Mutating a minibinder against cytochrome c

The target is cytochrome c from Hyphomicrobiales, or possibly one domain of it: MATTAAQAISPAEQRGKTLALTYCAKCHAVDRHSESPLKIAPPFRTLHTRYPIDELGEALAEGIDTGHPTMPMFRFEPDQVNDLLAYLRTLE

The starting binder has 63 residues: QSFISGAEMLEIARRVLRRYPDDAEVARRRIEIPMDLLGFDPEENPEAAAEIRRRLEELAARQ

Predicted starting complex, target first:
């Protein structure tokens, strides 16, 4: 299994997959084939057709500021963003 | 069935428009990405969807 680069993902890609499963999979399909649990939430494999992946990364690193004191800013650290994007690119 | 309410999405949009008052393309992306990621449903939130669209069109017209 680990003997072929085409069948093995990098450590960054594996960490990105784990982040997607941990934070996103409740609503989004994060694999190559499934449907999103939430109908309106686009599958991750389609996001690159909606906007450049780097712009998604900038938004996640900047954070989503809701303005509500009880709702935390949804933000990833730069290394987490890079790992998530590495995984997303494997789905293109 | 929406993960984020229309009021919450509207507030995100207002903050983005305040942060990027002169760049309609960046503002649009910074609003559209959260709509996708947080599961904003325009059919369940038609007033919020219309207001967001209107504000983005106004900003683009000023460009």
């Amino acid at each position: 299994m680990a003997t072929t680069a085409a069948q093995a993902i990098s450590p960054a890609e594996q960490r990105g997959k784990t982040l997607a499963l941990t934070y996103c999979a409740k609503c989004h399909a994060v694999d190559r084939h499934s449907e999103s649990p939430l109908k309106i939430a686009p599958p991750f494999r389609t996001l690159h057709t909606r906007y450049p992946i780097d712009e998604l990364g900038e938004a996640l690193a900047e954070g989503i500021d809701t303005g509500h004191p009880t709702m935390p800013m949804f933000r990833f650290e730069p290394d987490q963003v890079n790992d998530l994007l590495a995984y997303l690119r494997t789905l293109e | 069935q929406s993960f984020i309410s229309g009021a919450e999405m509207l507030e995100i949009a207002r903050r983005v428009l305040r942060r990027y008052p002169d760049d309609a393309e960046v503002a649009r992306r910074r609003i559209e990405i959260p709509m996708d990621l947080l599961g904003f449903d325009p059919e369940e939130n038609p007033e919020a969807a219309a207001e967001i669209r209107r504000r983005l069109e106004e900003l683009a017209a000023r460009q």

The site combines nonpolar target residues (L56, A59, L60, I64) with acidic ones (E55, E58, E62), alongside H28, R50 and Y51. The binder meets it mainly through its second helix, helped by its first helix and nearby loops. All structures and outcomes here are computed predictions, with no measurements behind them. Each design is compared with the parent sequence, meaning the best one so far.

Design 1. Binder L37, in helix 2, rests against target L60 and makes a backbone hydrogen bond to H28. Would L37V be expected to raise or lower binding?

Result: Lower it, most likely. No reliable bound pose emerges. Valine is shorter and less suited to a helix, and either property could matter.

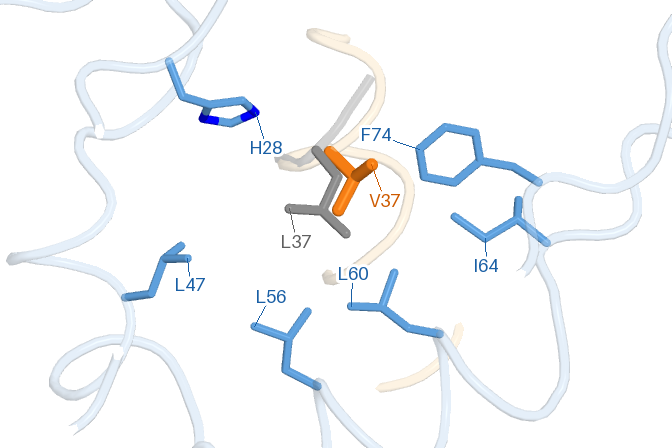
L37V, with the old side chain gray, the new one orange, and target residues including H28, L56 and L60 blue. Here and below, any dashes link polar atoms that lie close in one sampled model; the text follows the consensus of the predictions, so the two can differ.

Design 2. Binder loop residue Y20 hydrogen-bonds to target E62. Is Y20N a good idea or a bad idea for binding?

Result: A bad idea; predicted binding drops. The binder's placement becomes uncertain, perhaps because asparagine is too short to reach E62.

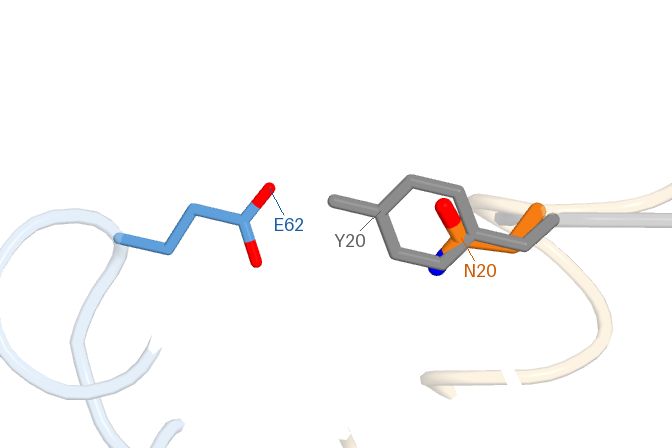
Y20N beside target E62.

Design 3. Binder I33, in helix 2, sits against target Y51, L56 and A59. Is I33N enhancing, neutral or detrimental for affinity?

Result: Strongly detrimental in the prediction, with no dependable pose. A polar amide is probably costly to bury against this largely nonpolar patch.

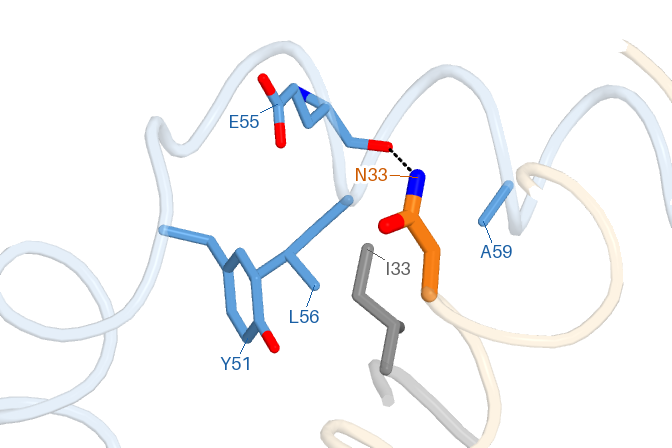
I33N with target Y51, E55, L56 and A59.

Design 4. Q1, at the binder's N-terminus, only grazes target L38 and I40. Should Q1N raise or lower binding?

Result: Neither; predicted binding stays about the same, and the parent sequence is kept. N1 has no lasting target contact, but there seems little to lose.

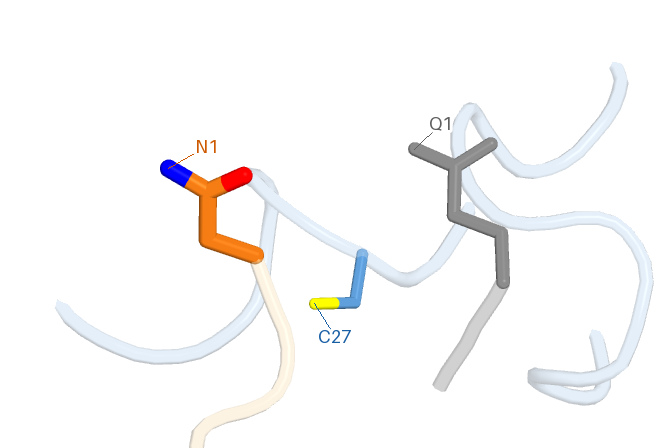
Q1N near target C27, with the old binder laid onto the new pose.

Design 5. F3, in the binder's opening loop, leans on target C27. F3P: good idea or bad idea?

Result: A good idea; predicted affinity rises, and F3P enters the parent sequence. P3 lies against target L38 instead. Proline restricts the backbone, which may steady the loop in a useful position.

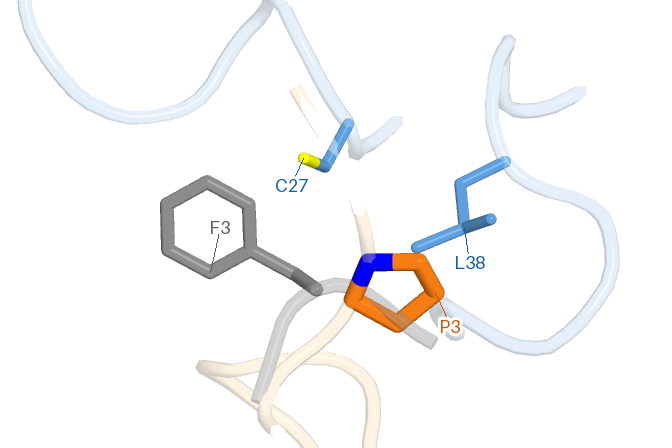
F3P with target C27 and L38.

Design 6. Binder E11, in helix 1, brushes target T66 and G67. How would you classify E11R: enhancing, neutral or detrimental?

Result: Detrimental to predicted affinity. R11 makes only glancing contact with T66. The charge reversal may matter, but these faint contacts do not explain the loss.

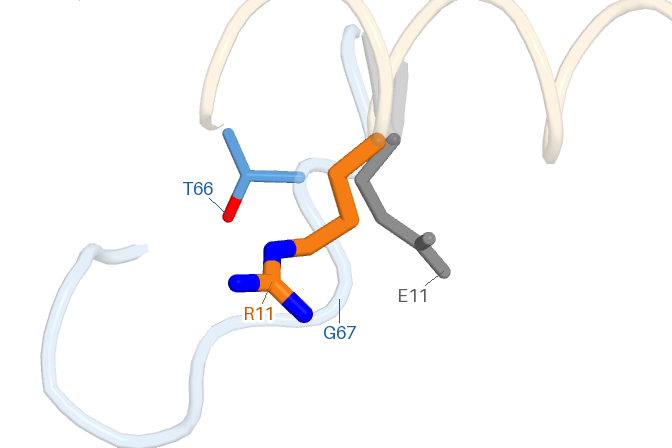
E11R beside target T66 and G67.

Design 7. Binder P3 touches target L38, I12 in helix 1 lies against target I64 and T66, and V26 in helix 2 has no stable target contact. Would P3F, I12R and V26A together raise or lower binding?

Result: Lower it sharply, by prediction, leaving no trustworthy pose. P3F undoes an earlier gain, and I12R puts a charge at a nonpolar contact, but the three effects cannot be separated.

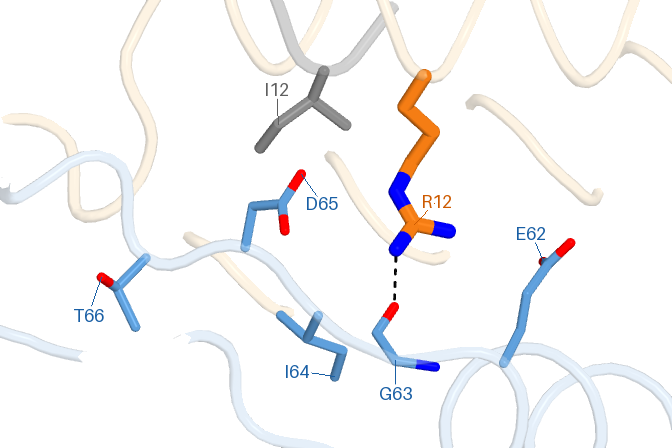
I12R with the target stretch from E62 to T66.

Design 8. Binder D36, in helix 2, forms a salt bridge with target R50, hydrogen-bonds to Y51, and touches both P42 and Y51. Is D36W a good or a bad idea?

Result: A bad idea; predicted binding falls steeply, and no clear pose remains. Tryptophan cannot make the salt bridge and is probably too bulky here.

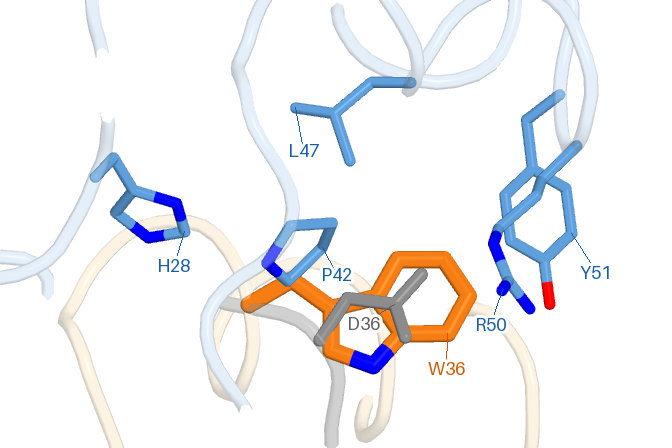
D36W among target residues including P42, R50 and Y51.

Design 9. Binder R30, in helix 2, forms salt bridges with target E58 and E62 and touches A59. Binder E11 skims target T66 and G67, while binder loop residue G39 skims target L38 and I40. Are E11R, R30I and G39A together enhancing, neutral or detrimental?

Result: Strongly detrimental, as modelled, with the pose unresolved. Losing the salt bridges is a plausible cause, though E11R is unfavorable alone and the share of G39A is unknown.

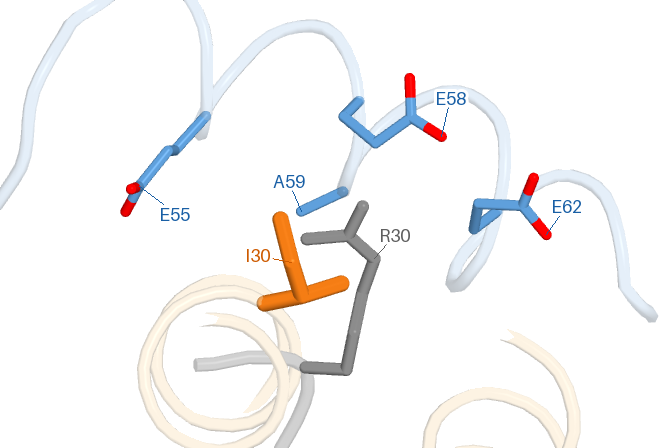
R30I with target E55, E58, A59 and E62.

Design 10. Binder P34, within helix 2, contacts target I64. Would you expect P34Y to raise or lower binding?

Result: Raise it, the prediction says, so P34Y is carried forward. Y34 lies against A59 and I64 and hydrogen-bonds to the A59 backbone. Binder I33 gains contact with target E55 and binder L38 with target F74, while binder R15 no longer rests on target D65 and G67. Tyrosine probably fills the space better, and removing proline may also relax the helix.

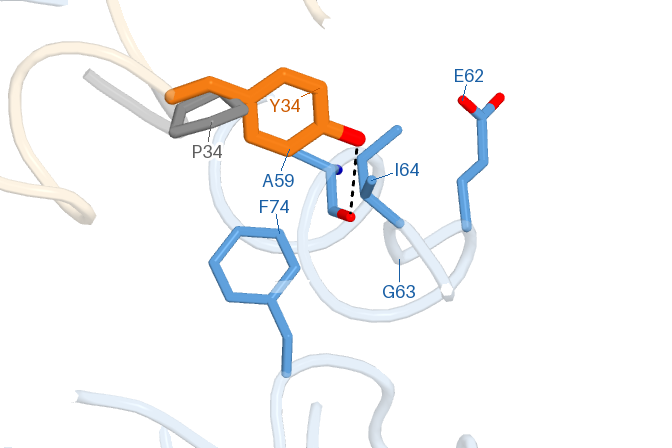
P34Y with target residues including A59, I64 and F74.

Design 11. Binder Y34 now touches target A59 and I64 and bonds to the A59 backbone. Y34H: good idea or bad idea?

Result: A bad idea; computed binding weakens. H34 keeps only I64, and binder R30 loses its packing against target E58. Tyrosine's length and hydroxyl appear to supply what histidine and proline cannot.

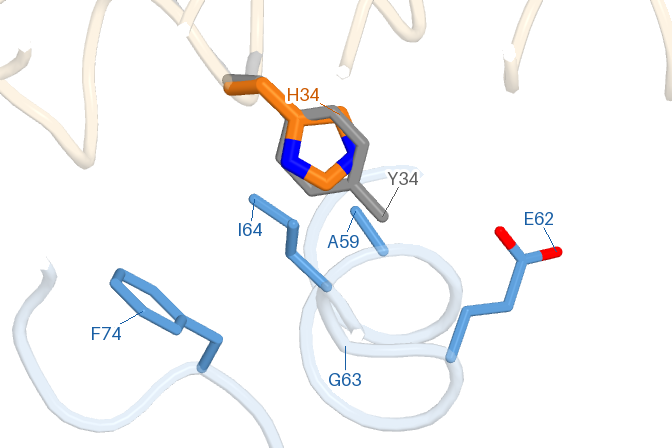
Y34H with target residues including A59, G63 and I64.

Design 12. Binder loop residue I4 makes no persistent contact with the target. Is I4S enhancing, neutral or detrimental?

Result: Neutral for predicted affinity, so I4 stays. S4 is equally unengaged, which probably explains the tolerance.

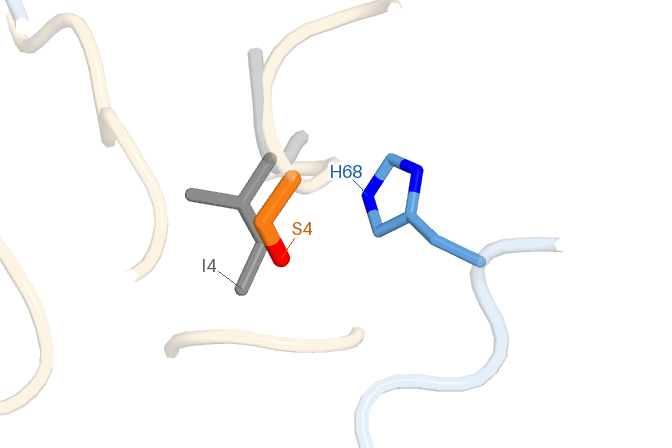
I4S with target H68.

Design 13. Binder I33 now nestles against target Y51, E55, L56 and A59. Would I33P raise or lower binding?

Result: Lower it greatly, according to the prediction, with no convincing pose. Proline probably both distorts helix 2 and gives up isoleucine's nonpolar packing.

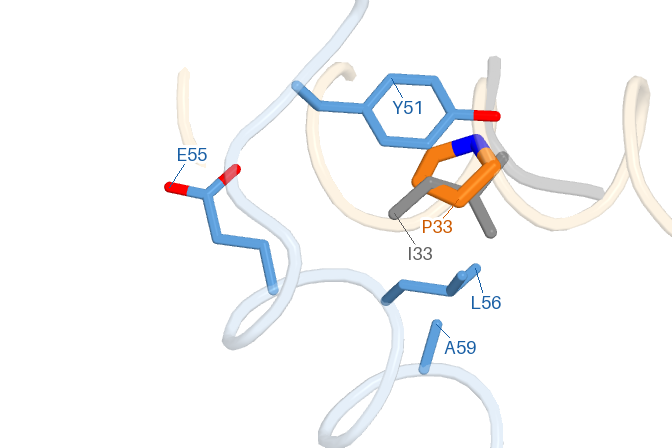
I33P with target Y51, E55, L56 and A59.

Design 14. Binder Q1 now lightly brushes target K26, C27 and L38. Is Q1P a good or a bad idea?

Result: Neither, really. Predicted binding holds steady, and Q1 stays. P1 settles against K26, a peripheral contact that seems to add little.

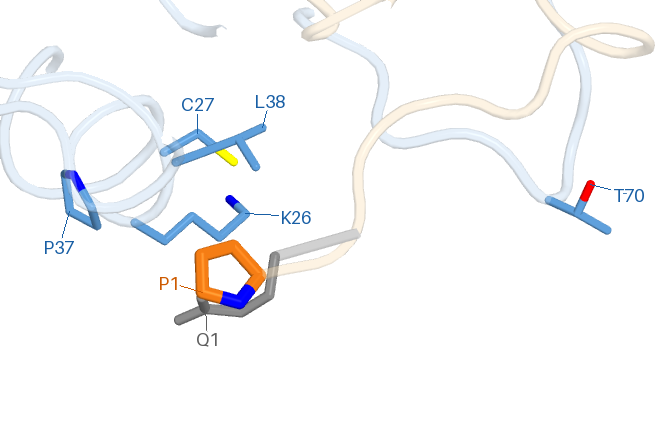
Q1P with target residues including K26, C27 and L38.

Design 15. Binder R15, in helix 1, rests on target T66. Is R15E enhancing, neutral or detrimental?

Result: Enhancing, as computed, and R15E joins the parent sequence. E15 contacts target I64, and binder R19 gains a hydrogen bond to the backbone of target G63. E15 forms no salt bridge with the target, so the benefit may come from repositioning its neighbors.

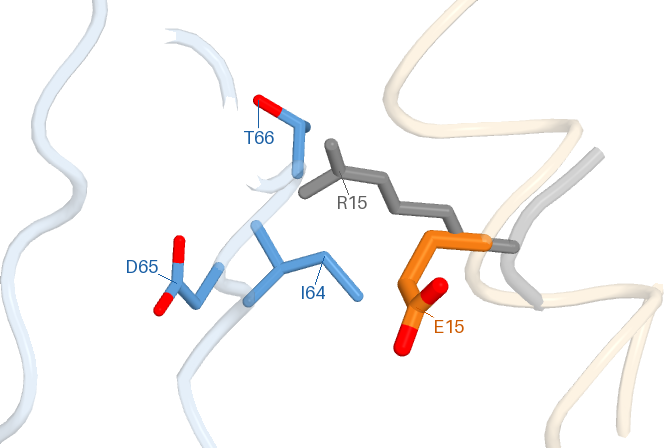
R15E beside target I64, D65 and T66.

Design 16. Binder Y20 hydrogen-bonds to target E62, while binder E25 in helix 2 and R53 in helix 3 lack lasting target contacts. Would Y20H, E25R and R53E together raise or lower binding?

Result: Raise it, in the prediction, and all three are kept. H20 retains the hydrogen bond and also presses against E62, while binder R19 loses its packing there. R25 forms a salt bridge with target E55, and E53 remains unengaged. Another positive charge facing the acidic patch plausibly helps, but no single mutation can take the credit.

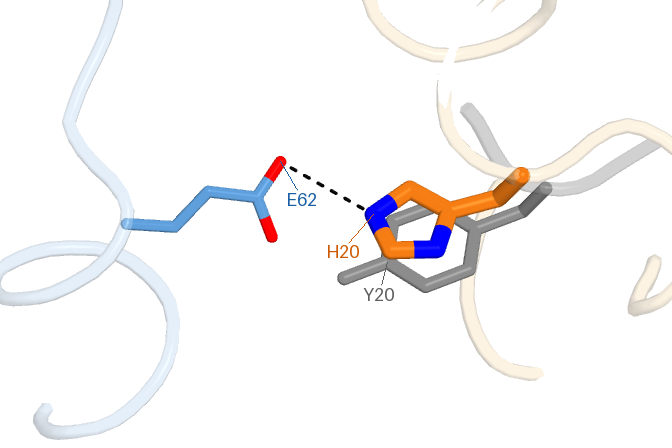
Y20H beside target E62.

Design 17. Binder Q1 now touches target K26 and M71 and hydrogen-bonds to the T70 backbone. Binder L17 in helix 1 and E57 in helix 3 have no regular target contact. Are Q1P, L17I and E57D together a good or a bad idea?

Result: Neither; predicted binding is about the same, and none is kept. P1 retains only K26, while I17 and D57 remain unengaged. The terminal contacts appear dispensable.

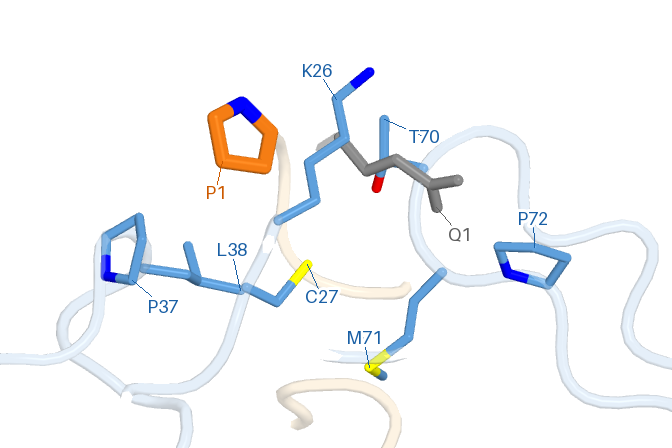
Q1P with target residues including K26, T70 and M71.

The best overall is design 16, carrying F3P, R15E, Y20H, E25R, P34Y and R53E. Its interface is confidently modelled, and it is predicted to bind far better than the starting binder.

Its sequence is: QSPISGAEMLEIAREVLRRHPDDARVARRRIEIYMDLLGFDPEENPEAAAEIERRLEELAARQ

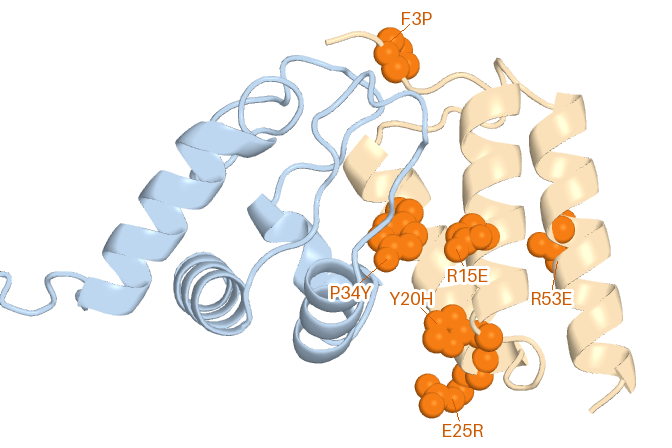
The final complex, with the target pale blue, the binder pale orange, and side chains that differ from the start as orange spheres.

The predictions favor a binder whose second helix carries the interface. It wants nonpolar I33 against target Y51, L56 and A59, leucine over valine at 37, and a tyrosine at 34 that covers target I64 and reaches the backbone of A59 and G63. Complementary charges surround this center: binder D36 pairs with target R50, and binder arginines 19, 25, 29 and 30 face target E55, E58 and E62, although none of these arginines is tested alone.

Outside that helix, the favored binder has proline at 3, glutamate at 15, nonpolar I12, and a hydrogen-bond donor at 20 long enough to reach target E62. Binder positions 1 and 4 tolerate the changes tried. The predictions argue against asparagine or proline at 33, a bulky uncharged residue at 36, histidine in place of Y34, asparagine at 20 and arginine at 11. Less certainly, they also discourage placing a charge at 12 or removing the one at 30.